Nanobody mutations against an Abiotrophia UPF0302 protein

The target is a UPF0302 domain-containing protein from Abiotrophia. The site considered here is a mostly helical surface with a short stretch of loop.

Target sequence: MINKHQRKRQFIAWLLQHYRHANPTVNYFLEFLMVQPDYIQYVEFSDQVEYASHGVYISYVEQTAVPFRYYKEGKSYSSCEQAFHDLRLNAQGAQPVTFYIELNIPDYIATLYRYDLFTQPDYLPEDSAFLDQLEMGLTQVTRQVRRKQLKEQVDLALDQGAFDIVNQLLNQLEELEGHDQDY

Starting nanobody (VHH): QLQLVESGGGLVQAGGSLRLSCTASGFTNPAGWFRQGPGKEREFVASISLLSYHTYYADSVKGRFTISRDNAKNTLYLQMNSLKSEDTAVYYCAAIDFFRPSDFFREESYSYWGKGTRVTVSS

This is the structural model for those sequences.
Amino acid sequence: MINKHQRKRQFIAWLLQHYRHANPTVNYFLEFLMVQPDYIQYVEFSDQVEYASHGVYISYVEQTAVPFRYYKEGKSYSSCEQAFHDLRLNAQGAQPVTFYIELNIPDYIATLYRYDLFTQPDYLPEDSAFLDQLEMGLTQVTRQVRRKQLKEQVDLALDQGAFDIVNQLLNQLEELEGHDQDY
Amino acid sequence: QLQLVESGGGLVQAGGSLRLSCTASGFTNPAGWFRQGPGKEREFVASISLLSYHTYYADSVKGRFTISRDNAKNTLYLQMNSLKSEDTAVYYCAAIDFFRPSDFFREESYSYWGKGTRVTVSS
């Protein structure tokens, strides 16, 4: 696995290749992060970022009412420029804080797990029922990602004629599906 | 301060081709081309994102002009094919600051400008 900085850049490159945000400033923001290690190091990808002290929400849903939102300490801004300004000041400050980015794209959480980039949202309200529901959803996404990876590895092993490895992978895949009953 | 220098302008016959270049030290900005014809206001031609993931074109040049960049050479290009007399203009290289409005098509979004290079298309 390559280092986290490089994984963030690879994920953003993938995003820019597959999606075009209607607001060009959002596209610039993402490209800027790819070339600026001083800024990208304070950026993590997560979920429910409206609860973070510094959260950035970016939607690629067509004609959405909320194509972009920046959340700062309980307030929200529709301007991507405000997020740029604050991120630059944060990188120059003595006590930098983490900015959390959420994207509304298909298979977002699964894609983040593929890059090993999903950061647990440590900023969520302490409502135990809410936290339990979120944990169940994240567990399900993790299983879906692992199931897909195992299926891809089976396909690769079959292509290479490594049939002893295929049997091992099929056993792991069957074991993974059996665990759904215990939760 | 980003200083943009255009080159490659000149006289060309209608139907011909020309390639404009724009260079700057440390060219790490989204950038584009504008033009101003005789007696006209300056108008958008094309723009390209920093890493070339997105390009934008005015309707009048789509299919004829191609914008590109080589970040290793700090150079922006405009390949102009199938030139027409109405393409006669001074062509300006321009670049965007990060805290500007999001509209690539409006010159108000561009903070840095070159002095321009003249293109004349003869009939």

Nothing here is measured at the bench: all structures and effects on binding are model predictions. Residues are numbered sequentially along each chain, without an antibody numbering scheme. Each mutant is made from, and compared with, the best design so far, called the template.

Mutant 1. Valine goes in place of Leu51 in the starting nanobody, which has no reliable pose from which to read contacts. Computed binding goes down. The mutant's pose is also uncertain, so contacts cannot explain the cost of the shorter side chain.

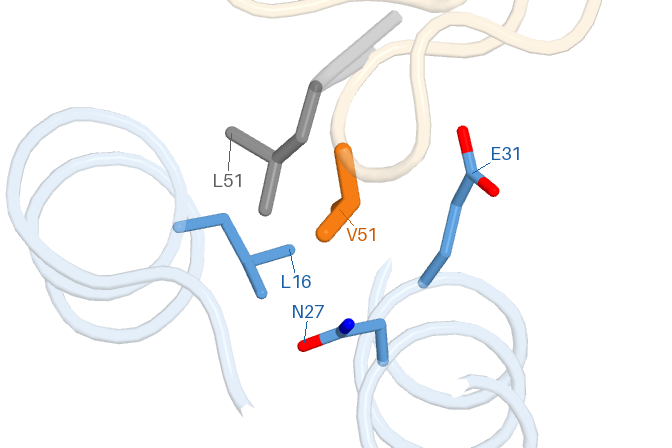
Valine (orange) in place of Leu51 (gray), with target Leu16, Asn27 and Glu31 in blue. Throughout, dashed lines are the polar contacts of just the one model drawn; some don't hold up in repeat predictions, and the text doesn't count them.

Mutant 2. Proline goes in place of Phe98, whose contacts are likewise unknown. Predicted affinity rises sharply, and this becomes the template. The nanobody now has a defined pose, with the Pro98 backbone hydrogen-bonded to target Tyr28. Proline restricts backbone rotation and may hold the loop in a shape that fits the site.

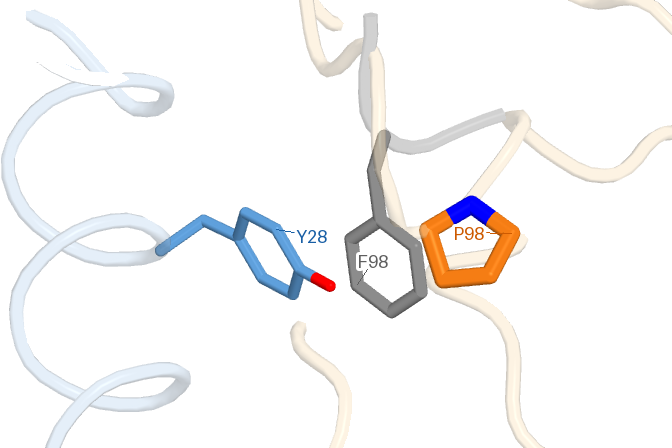
Proline in place of Phe98, with target Tyr28.

Mutant 3. This mutant has leucine in place of Tyr56, which lies against target Arg20 and Pro24 and hydrogen-bonds to Asn27. The mutation is predicted to be strongly deleterious. No dependable pose remains, plausibly because leucine offers neither the flat ring nor the hydroxyl suited to this partly polar patch.

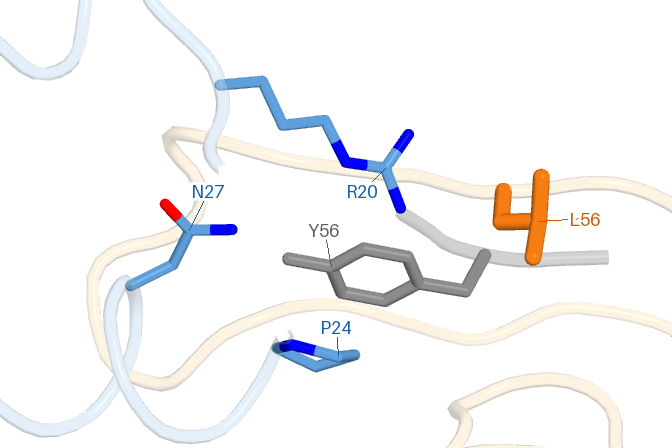
Leucine in place of Tyr56, with target Arg20, Pro24 and Asn27.

Mutant 4. Threonine stands in place of Pro98, whose backbone bonds to target Tyr28. Computed binding goes down steeply, and the pose becomes uncertain. Threonine could make the same backbone bond, which suggests that proline's value lies in its rigidity.

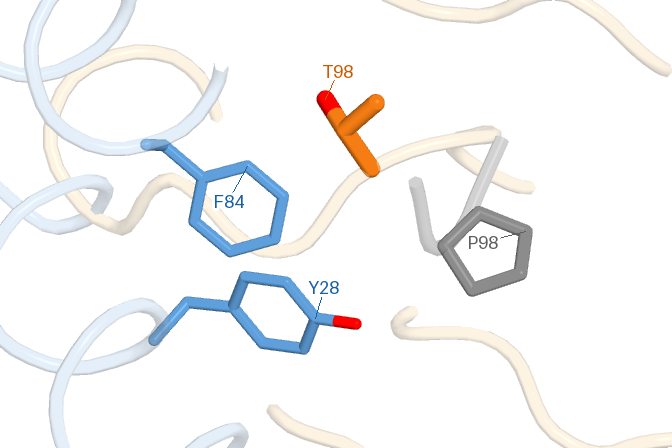
Threonine in place of Pro98, with target Tyr28 and Phe84.

Mutant 5. Aspartate goes in place of Phe99, a ring resting on target Phe32 and Arg88. This is predicted to destabilize the complex severely, and the nanobody cannot be placed with confidence. Although aspartate might pair with arginine, the position seems to need a broad nonpolar surface more than an opposite charge.

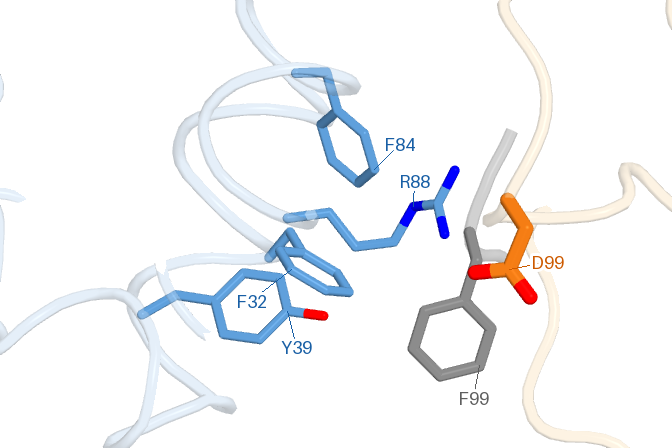
Aspartate in place of Phe99, with target Phe32, Tyr39, Phe84 and Arg88.

Mutant 6. Here aspartate is in place of His54, which hydrogen-bonds to the target backbone at Leu16 and Tyr19 and touches Leu16, Arg20 and Asn27. Predicted affinity falls a long way, leaving no trustworthy pose. A likely reason is that a carboxylate lacks histidine's ring and cannot donate hydrogen bonds to backbone carbonyls.

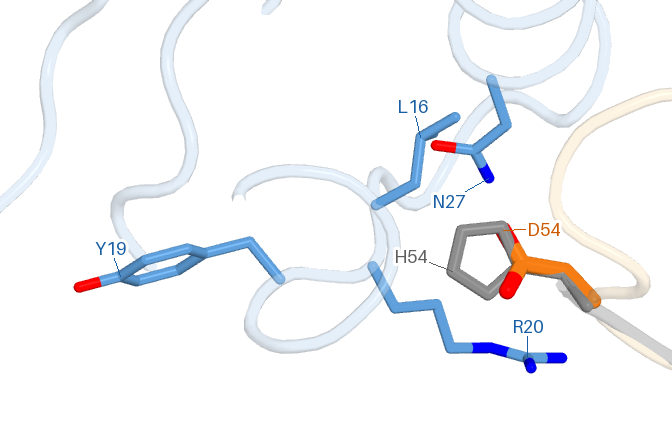
Aspartate in place of His54, with target Leu16, Tyr19, Arg20 and Asn27.

Mutant 7. Isoleucine goes in place of Phe99, the partner of target Phe32 and Arg88. The mutant underperforms in silico. Ile99 makes a backbone hydrogen bond to Arg88 but loses both packing contacts. Hydrophobicity alone appears insufficient without the ring's reach and flat face.

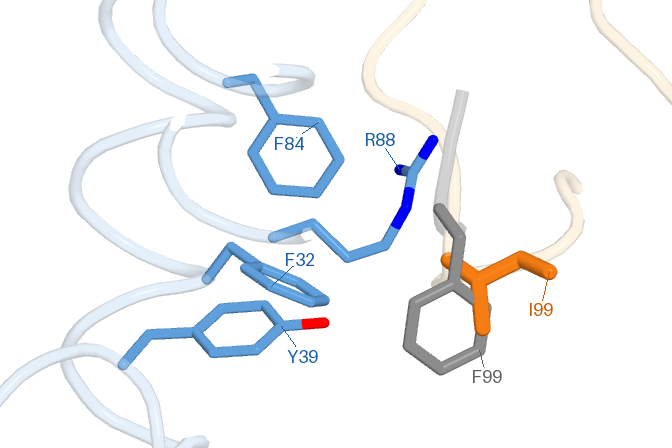
Isoleucine in place of Phe99, with target Phe32, Tyr39, Phe84 and Arg88.

Mutant 8. This mutant has proline in place of Leu50, which leans on target Tyr28 and bonds through its backbone to Glu31. The mutation is predicted to be beneficial and is carried forward. Pro50 keeps the Tyr28 contact but loses the hydrogen bond. Elsewhere, the Phe99 backbone gains a bond to target Arg88, while Leu51 parts from target Met34 and Pro101 from target Thr25. These mixed changes do not explain the gain, though a stiffer loop might.

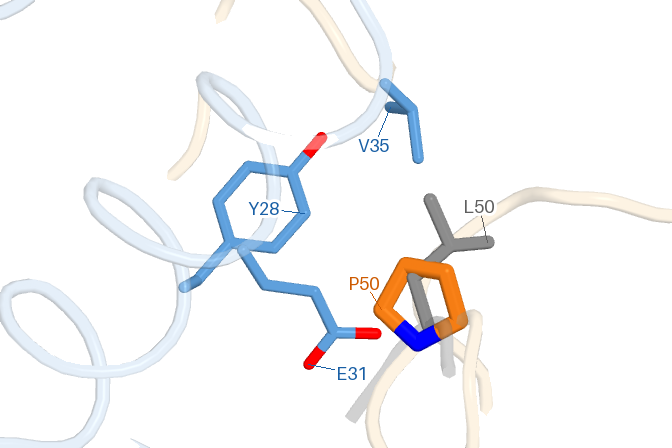
Proline in place of Leu50, with target Tyr28, Glu31 and Val35.

Mutant 9. Phenylalanine stands in place of His54, which in this template bonds to the target's Leu16 backbone and touches Leu16, Arg20 and Asn27. Predicted affinity falls. The new ring keeps that packing but cannot make the hydrogen bond, probably the main cost. Nanobody Leu51 regains target Met34, while Tyr56 loses target Arg20 and Phe104 loses target Pro24.

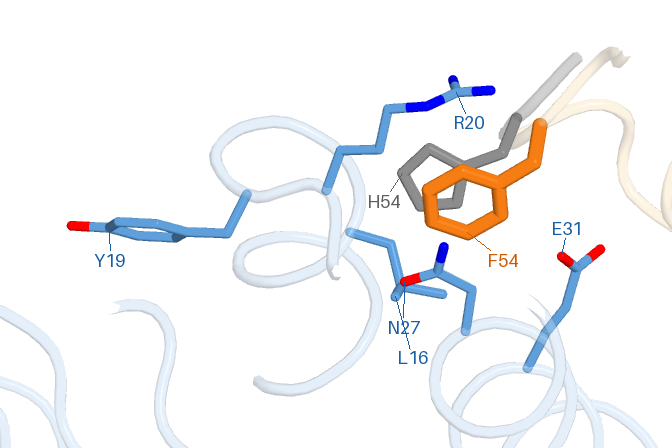
Phenylalanine in place of His54, with target Leu16, Tyr19, Arg20 and Asn27.

Mutant 10. Methionine goes in place of Phe104, which covers target Pro24 and Tyr28. Computed binding goes down markedly. Met104 retains only Pro24, suggesting that contact between the aromatic rings matters. Nanobody Arg100 no longer sits near the like-charged target Arg88, but any relief is evidently too small to compensate.

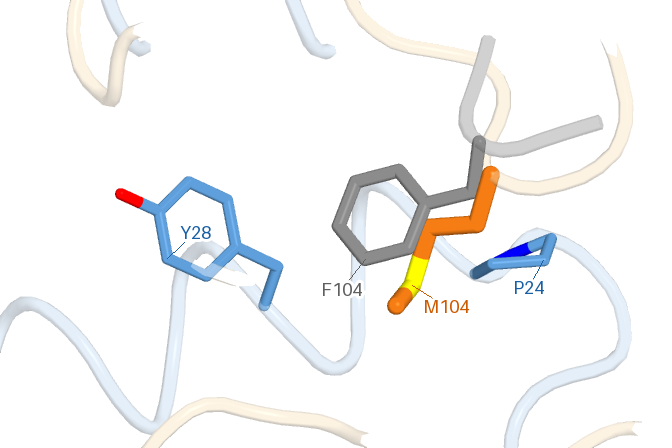
Methionine in place of Phe104, with target Pro24 and Tyr28.

Mutant 11. Here threonine is in place of Ser49, a hydrogen-bond partner of target Glu31. The mutant outperforms the template in silico and replaces it. Thr49 keeps the bond and adds packing against Glu31. The Tyr53 backbone also bonds to that glutamate, and Leu51 and Pro101 recover target Met34 and Thr25, respectively. The extra methyl group may fill a small gap and settle its neighbours.

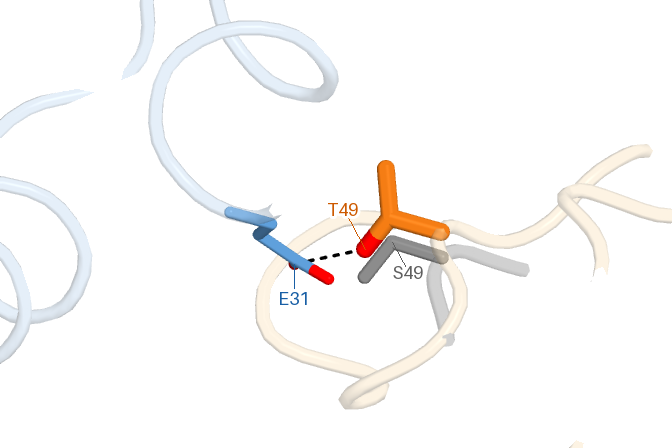
Threonine in place of Ser49, with target Glu31.

Mutant 12. Phenylalanine again goes in place of His54, which now bonds to the target backbone at both Leu16 and Tyr19. The mutation is predicted to destabilize the complex. Packing at position 54 survives, but both bonds vanish, again pointing to histidine's polar nitrogens. Thr49 loses its packing on target Glu31, and Tyr53 loses its Glu31 bond and its contact with target Ala13, although Phe99 picks up target Tyr39.

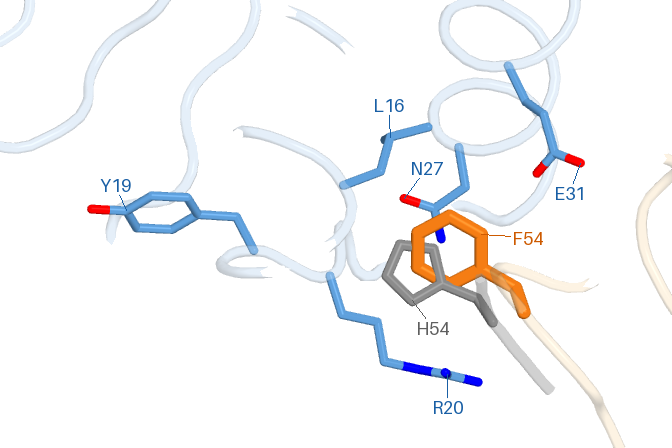
Phenylalanine in place of His54, with target Leu16, Tyr19, Arg20, Asn27 and Glu31.

Mutant 13. Arginine stands in place of Tyr53, which nestles among target Ala13, Leu16, Gln17, Glu31 and Met34 and bonds to Glu31 through its backbone. Predicted affinity falls drastically, and the pose is no longer clear. Even with a glutamate nearby, this largely nonpolar patch probably suits a ring better than a flexible, charged chain.

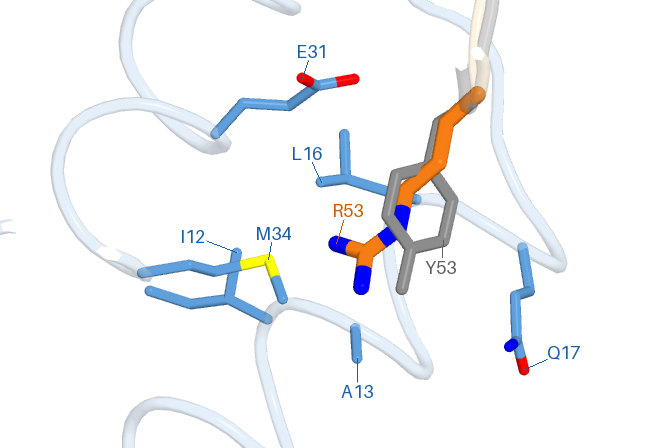
Arginine in place of Tyr53, with target Ala13, Leu16, Gln17, Glu31 and Met34.

Mutant 14. This mutant has tyrosine in place of Ser102, whose backbone hydrogen-bonds to target Thr25. It underperforms badly in silico. The bond persists, but neighbouring Pro101 loses its hold on Thr25. The bulky ring may disturb the loop, though the contacts hardly account for so large a drop.

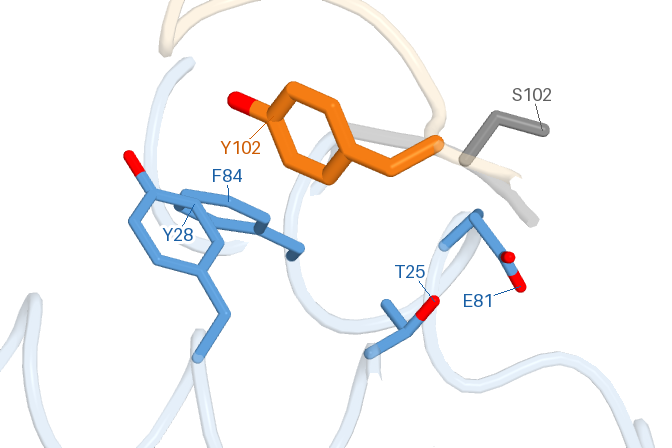
Tyrosine in place of Ser102, with target Thr25, Tyr28, Glu81 and Phe84.

Mutant 15. Arginine goes in place of Pro101, which sits against target Thr25, Tyr28 and Phe84. The mutation is predicted to be highly deleterious, and no reliable pose emerges. Arginine presumably sacrifices both the compact fit against the aromatic rings and the constraint on the loop.

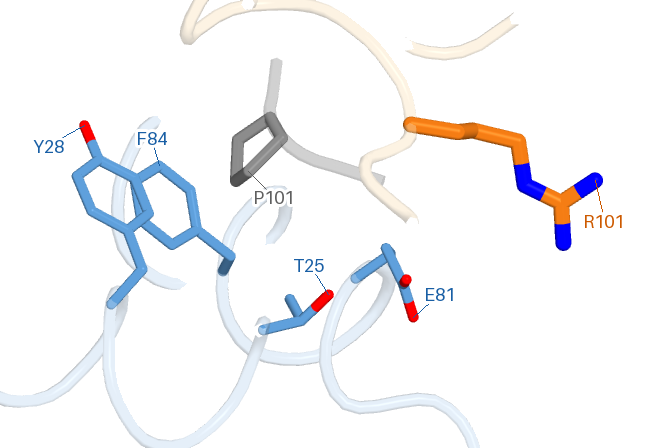
Arginine in place of Pro101, with target Thr25, Tyr28, Glu81 and Phe84.

Mutant 16. Here phenylalanine is in place of Asp103, which only grazes target Thr25 and Glu81. Computed binding goes down sharply. Phe103 just brushes Thr25, and the Phe99 backbone loses its bond to target Arg88. Direct contacts explain little, so aspartate may instead support the loop's shape or suit an exposed position.

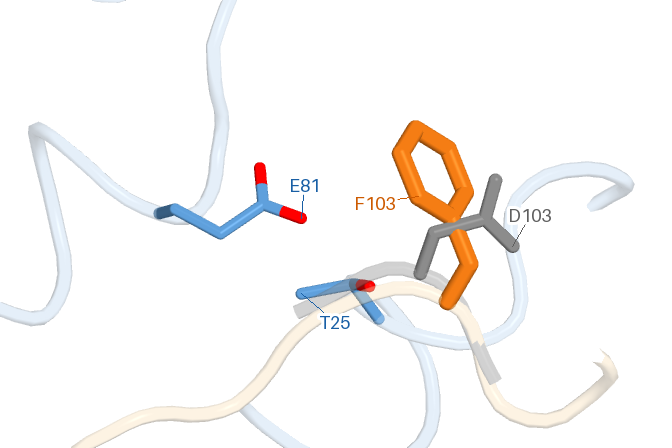
Phenylalanine in place of Asp103, with target Thr25 and Glu81.

The best design overall is mutant 11, which combines Thr49, Pro50 and Pro98. It far outperforms the starting nanobody in silico, and its interface is predicted with confidence.

Final sequence: QLQLVESGGGLVQAGGSLRLSCTASGFTNPAGWFRQGPGKEREFVASITPLSYHTYYADSVKGRFTISRDNAKNTLYLQMNSLKSEDTAVYYCAAIDPFRPSDFFREESYSYWGKGTRVTVSS

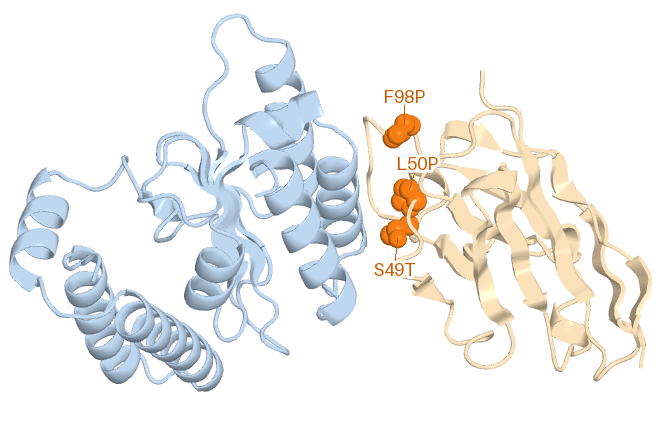
The whole final complex, with the target pale blue, the nanobody pale orange and the side chains that differ from the start as orange spheres.

The predictions favor a nanobody that presents rings on well-constrained loops. Prolines at binder positions 50, 98 and 101 gather around target Tyr28. Aromatic side chains carry much of the remaining interface: Tyr53 against target Leu16 and Met34, Tyr56 against Arg20 and Pro24, Phe99 against Phe32 and Arg88, and Phe104 against Pro24 and Tyr28. The favored polar residues both pack and hydrogen-bond, with His54 meeting the target backbone and Thr49 meeting target Glu31.

The same predictions favor keeping leucine at binder position 51 and small polar residues at 102 and 103. They argue against trading interface rings for aliphatic or charged side chains, even beside an opposite charge, against removing the hydrogen-bonding ability of His54, and against placing bulky aromatics where the loop has little side-chain contact with the target.